# Minibinder design against trans-resveratrol di-O-methyltransferase

Target, trans-resveratrol di-O-methyltransferase from Lamiales: MSLSSIGIQSTQELLDAQSHVWNHLFNFINSMSMKCVIQLGIPDIIHKHGKPMTLSELTHSLRLTAAKSRSLERLMRIMIHSKFFINVKISQVDETEGYWLTPASHLLLRDEPLSVRPFALAMLDPTLTDPWHHVSEWFKTDGDPTPFVSTHGRTLWEHAGQDPRLNGLFNEGMASDARLAATGY

Starting binder: SDLKEFIRIVLDYARLMYGPEFAYFLLQYFRRRLNALGVDLDLSDLEDEYGDEEFAESVPPDFRRFLQ

The two are predicted to dock like this:
Amino acid sequence: MSLSSIGIQSTQELLDAQSHVWNHLFNFINSMSMKCVIQLGIPDIIHKHGKPMTLSELTHSLRLTAAKSRSLERLMRIMIHSKFFINVKISQVDETEGYWLTPASHLLLRDEPLSVRPFALAMLDPTLTDPWHHVSEWFKTDGDPTPFVSTHGRTLWEHAGQDPRLNGLFNEGMASDARLAATGY
Amino acid sequence: SDLKEFIRIVLDYARLMYGPEFAYFLLQYFRRRLNALGVDLDLSDLEDEYGDEEFAESVPPDFRRFLQ
Repeated sequence: MSLSSIGIQSTQELLDAQSHVWNHLFNFINSMSMKCVIQLGIPDIIHKHGKPMTLSELTHSLRLTAAKSRSLERLMRIMIHSKFFINVKISQVDETEGYWLTPASHLLLRDEPLSVRPFALAMLDPTLTDPWHHVSEWFKTDGDPTPFVSTHGRTLWEHAGQDPRLNGLFNEGMASDARLAATGY
Repeated sequence: SDLKEFIRIVLDYARLMYGPEFAYFLLQYFRRRLNALGVDLDLSDLEDEYGDEEFAESVPPDFRRFLQ
């Protein structure tokens, strides 16, 4: 069935459809870039710095090479677009800018009482995300109750019971909410 | 609301990928999280669909404290 046979009759209609497909295709960037900055500890590093942090300062704090500093700049541009960080002027006299936190990246701090950091790491662990690569096969194959079982050979709870790393990750992911509930907010 | 529909989609994903037991567990996470944030959102329809207490028994002992 051609595009014109389903009523797409303008360049704008086609662009809207293309943009919809691109948005779904590239949505994984949002999750994975957030996971990366969490794993690098970037929110905590900027918070400890206590003021807007330049690319050079962040590069040195992460002990990255000059080549990786250019890649870091691209990662931070993605994260600024997704509103986890902002660029702010460090001085009105020169054009130097630094990275700073938003309320969203404050929720990624290790020491924030409302932190989502452990939950984000748990839910984005490859153990949980890898089954997506097998969902289409799972629909066409009988026997396994979930794509997770098709991928790992056991249920999620059985797997967590056999993997101390995953067990610990889930406990930390859920415990942040339990600590908040116990403290009353 | 957009937030409740988002939560529903996440619970649908959890049930699809990991089973109704983990969807039940994540519903409890969202309830506790919204309470911790001071957000009053009516989740009763999600509790009807995903909140079957029979699944509480499937949660391993190590994680049962999170069902309160």

Every structure and effect described here is a computational prediction, not a measurement.

## Helix 2 and the surface around target D177

The first candidate makes Y13W/R33W/A36V/D62Q in the starting binder, the initial reference. Binder Y13 rests on target W132, R33 salt-bridges to target D177 and hydrogen-bonds to the target's L114 backbone, and A36 and D62 are peripheral. Predicted binding is essentially unchanged, so the reference stays. W13 keeps its partner, W33 has no steady contact, and V36 reaches target L114 and Y185, perhaps offsetting the lost salt bridge.

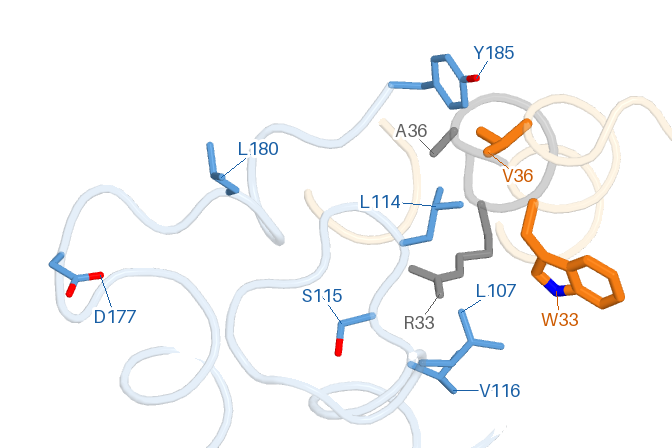
R33W/A36V near target L114, D177 and Y185, with old side chains gray, new ones orange and target residues blue. These views use one predicted model apiece and draw its polar contacts as dashes; the text follows the consensus of the predictions, so the two can differ.

G19N/R32Q changes a loop glycine that grazes target T146 and an arginine that skims target M174, D177 and A178. The modelled interaction gets weaker. Both new residues remain marginal, and binder L16 loses target W138. The contacts offer no clear cause.

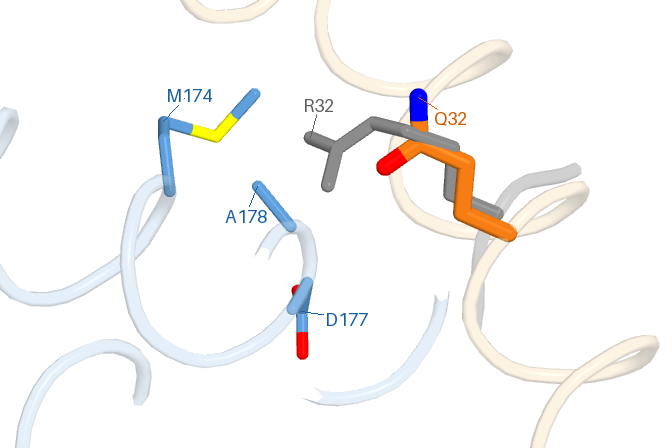
R32Q beside target M174, D177 and A178.

Y29F/R33A/L37A/R65N alters the salt-bridging arginine along with Y29 (against target F119, M174 and D177), L37 (against target L114) and R65 (hydrogen-bonded to target N171). Predicted binding is weaker. F29 keeps its partners, but the three shortened side chains largely disengage, probably without compensation.

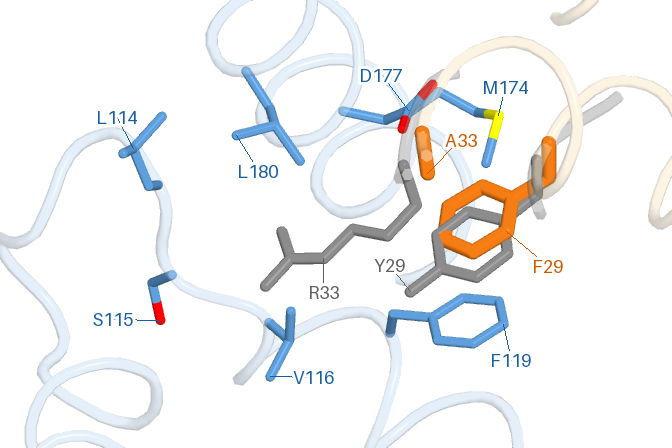
Y29F/R33A near target L114, F119 and D177.

In G19Y/R33F/P60E/R65Y, aromatics replace the loop glycine and both hydrogen-bonding arginines, and glutamate replaces a proline lying on target W157. The set is predicted to destabilize the complex greatly. Y19 reaches target T155 and W157, but F33 only brushes target L114, and E60 and Y65 have no steady partners. The losses appear to outweigh the gain.

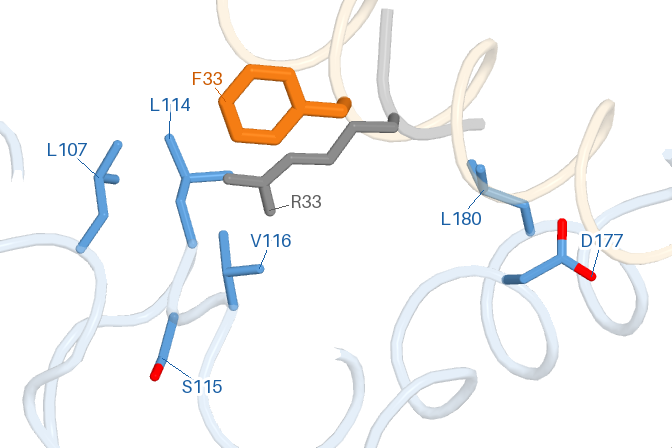
R33F near target L114 and D177.

F25M/Y29D/R33L/F66Y changes the salt-bridging arginine and three rings surrounding target M174. By the model, this candidate is less likely to bind. M25 keeps its contacts, L33 meets target L180, and Y66 hydrogen-bonds to the target's N171 backbone. However, D29 puts a negative charge beside target D177 just as the positive partner disappears, which suggests repulsion.

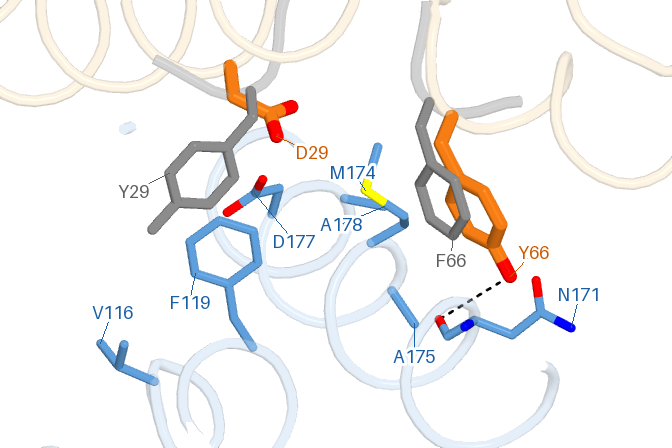
F66Y and Y29D near target N171, M174 and D177.

## The patch around target W157 and F170

F22K/R33M replaces the same arginine and a ring seated among target M123, L156 and W157. The modelled interaction weakens. K22 loses target W157, and M33 cannot form the salt bridge. Placing a charge in this hydrophobic patch is probably costly, though the two effects are not separated.

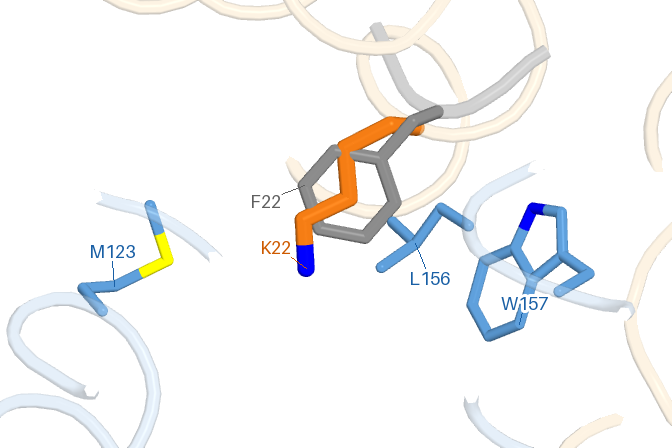
F22K among target M123, L156 and W157.

D62N/F63I acts on helix 5, where D62 grazes target N167 and N171, and F63 contacts both plus target W157 and F170. Predicted binding is stronger, and both mutations enter the reference. N62 hydrogen-bonds to target N167, while I63 keeps the ring's other partners. Binder F25 gains target F170 and binder V59 gains target W157, so the smaller isoleucine may let its neighbours settle closer. Either mutation could be responsible.

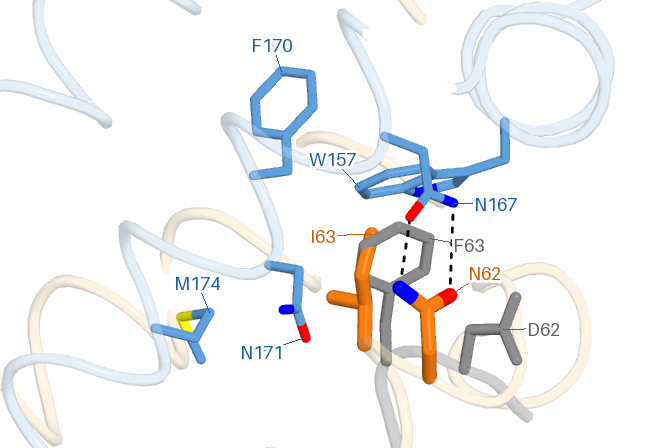
D62N/F63I near target W157, N167, F170 and N171.

F22Q/R32K/S58A/I63F restores the ring at 63, alters two peripheral residues, and replaces F22, now touching target M123, L128, L156, W157 and F170. The mutations are predicted to destabilize the complex. Q22 retains only target L156 and W157, and although F63 regains target N167, binder F25 loses target F170. Thinner hydrophobic packing is a plausible cause.

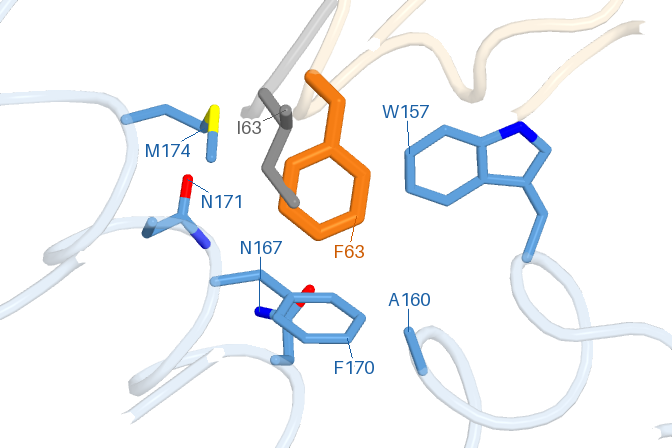
I63F near target W157, N167 and F170.

Y29L/I63L puts leucine in place of a tyrosine on target F119 and M174 and an isoleucine on target W157, F170 and N171. Predicted binding is much weaker. Both leucines keep those partners, yet binder F25, V59 and R65 lose their links to target F170, W157 and N171, respectively. Side-chain shape seems to matter beyond hydrophobicity.

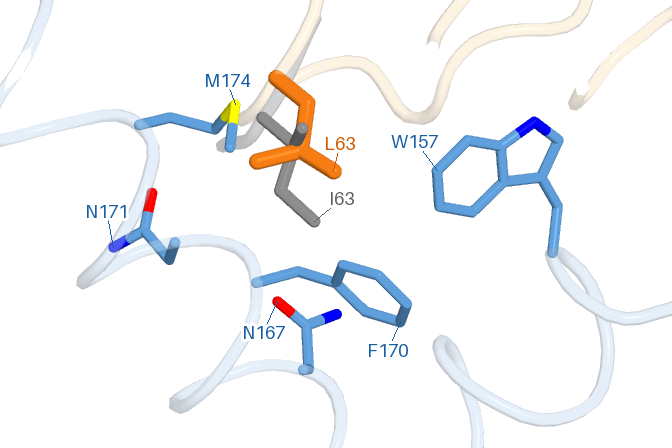
I63L near target W157, F170 and N171.

## Helix 1 and the aromatic face of helix 2

M17I/F25Y/R33K/F66H spans the interface. M17 contacts target P131, W132, V135 and P147, F25 and F66 flank target M174, and R33 pairs with target D177. The modelled interaction gets stronger, making this the new reference. I17 keeps target W132 and V135, and K33 preserves the salt bridge and backbone bond. Y25 hydrogen-bonds to the target's F170 backbone, and H66 bonds to target N171 in place of binder R65. Adding polar bonds to packed rings may explain the gain, though no mutation is tested alone.

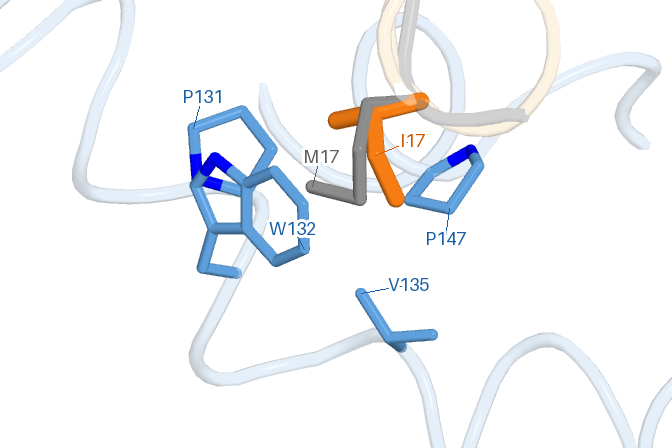
M17I among target P131, W132, V135 and P147.

L16Y/F22Y/Y25F/P60V changes L16 on target W138, P60 on target W157, and two rings against target W157 and F170. The model makes this candidate far less likely to bind. Y16 adds target F139, V60 adds target A160, and Y22 keeps its partners, but F25 cannot bond to the target backbone. That loss, or a hydroxyl in the hydrophobic site at 22, could outweigh the added packing.

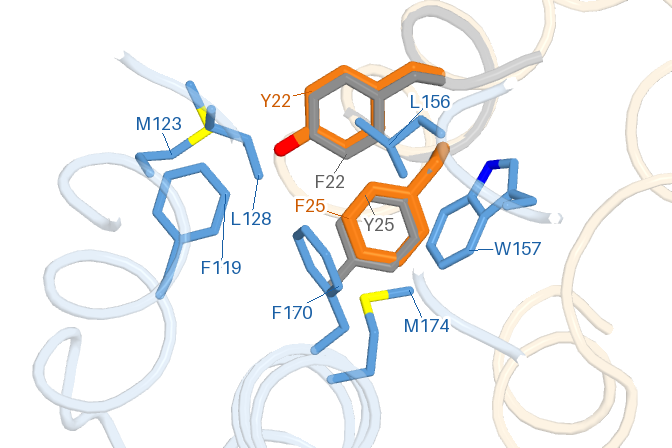
F22Y/Y25F near target M123, W157 and F170.

F22V/Y25H/K33Q/S58R shrinks the same two rings, neutralizes the partner of target D177, and replaces a serine skimming target W157. The modelled interaction becomes much weaker. V22 holds only target L156, H25 holds only target W157, the salt bridge disappears, and R58 finds no steady partner. An underfilled hydrophobic patch probably contributes.

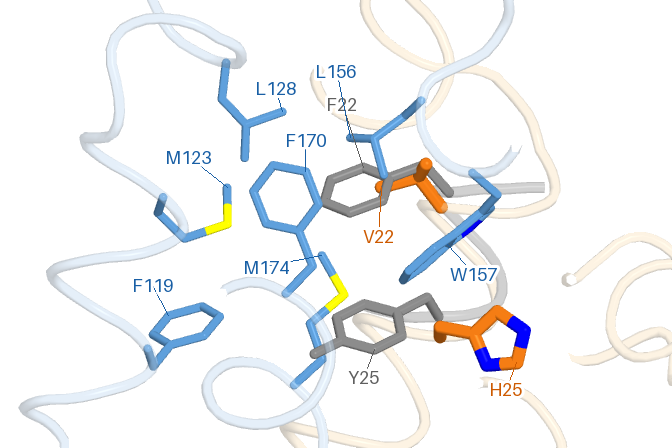
F22V/Y25H near target L156, W157 and F170.

## Contacts with target F119, W157 and W132

L26I/Y29F/K33E/I63V alters two residues on target F119, the lysine paired with target D177, and the isoleucine on target W157 and F170. Predicted binding is weaker. I26, F29 and V63 keep their partners, whereas E33 loses the salt bridge and backbone bond. Charge reversal is the likeliest explanation, although it is not isolated.

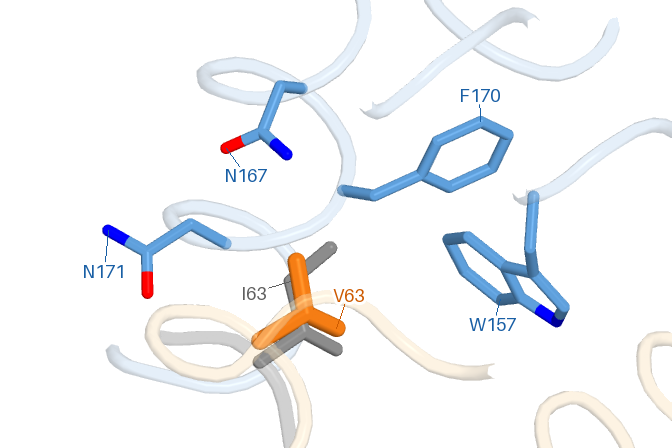
I63V near target W157, F170 and N171.

Y13L/Y29V/R32Y/P60Y replaces Y13 on target W132, Y29 on target F119, R32 on target M174 and D177, and P60 on target W157. It is predicted to destabilize the complex severely. Y32 adds target A181, but V29 trades target F119 for M174, and L13 and Y60 disengage. Binder F22 and I63 also lose target W157, suggesting that the disturbance spreads to the core.

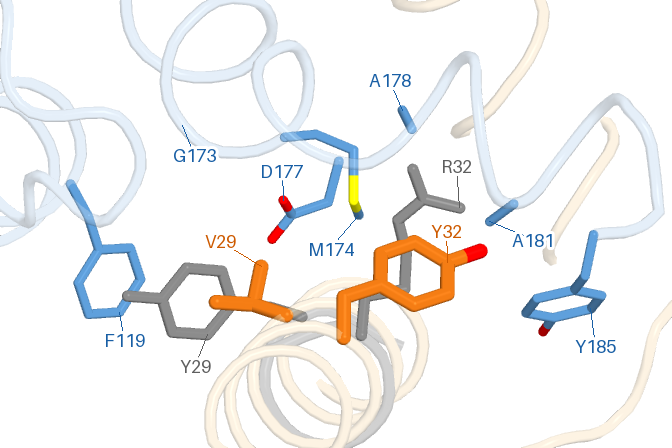
Y29V/R32Y near target F119, M174, D177 and A181.

L16V/I17Y/Y29T/I63S changes the helix 1 residues on target W138, W132 and V135, plus Y29 on target F119 and I63 on target W157 and F170. By the model, binding is much less likely. V16 and Y17 keep their partners, but T29 and S63 make only glancing contact, and binder Y13 loses target W132. Small polar residues probably cover these hydrophobic surfaces poorly.

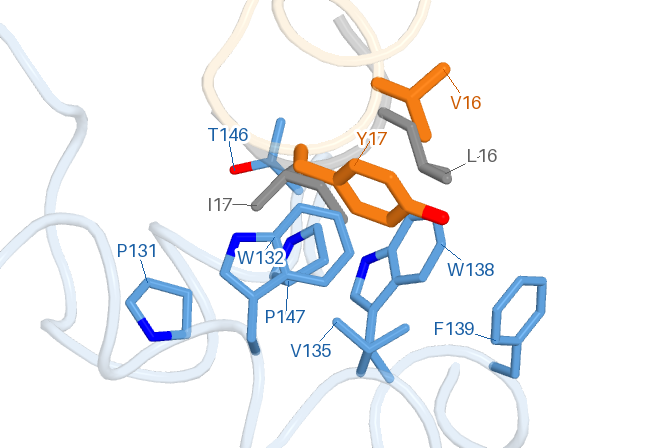
L16V/I17Y near target W132, V135, W138 and P147.

## The whole interface

The best design carries M17I/F25Y/R33K/D62N/F63I/F66H. Its predicted binding is much stronger than the starting binder's, and its interface is modelled with confidence.

Best design: SDLKEFIRIVLDYARLIYGPEFAYYLLQYFRRKLNALGVDLDLSDLEDEYGDEEFAESVPPNIRRHLQ

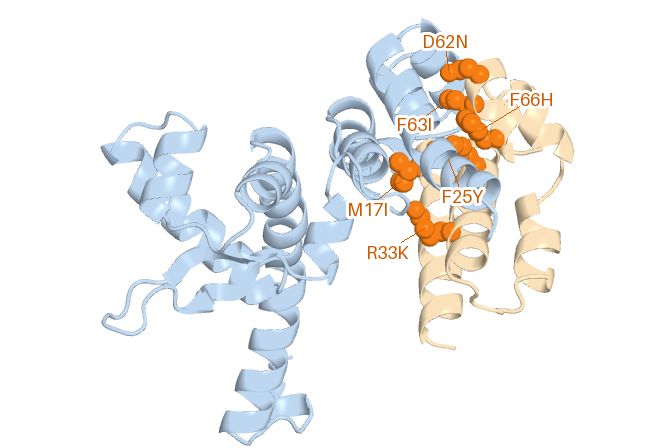
The final complex, with the target pale blue, the binder pale orange and side chains that differ from the start as orange spheres.

The predictions favor a closely fitted hydrophobic core around target W157 and F170, with phenylalanine at binder position 22, tyrosine at 25, proline at 60 and isoleucine at 63. On helix 1, aromatic Y13 and Y18 and aliphatic L16 and I17 cover target L128, W132, V135 and W138, while binder L26 and Y29 cover target F119.

Around this packing, they favor specific polar links: the Y25 hydroxyl to the target's F170 backbone, N62 to target N167, H66 to target N171, and lysine or arginine at 33 to target D177. Only one candidate gives up that salt bridge without a predicted cost, possibly through extra packing nearby.

They disfavor acids at binder positions 29 and 33, small or polar replacements at 22, nonaromatic residues at 29, and serine at 63. Even conservative swaps that keep their contacts appear in candidates with much weaker predicted binding. Because every candidate combines mutations, each single-position preference remains an inference.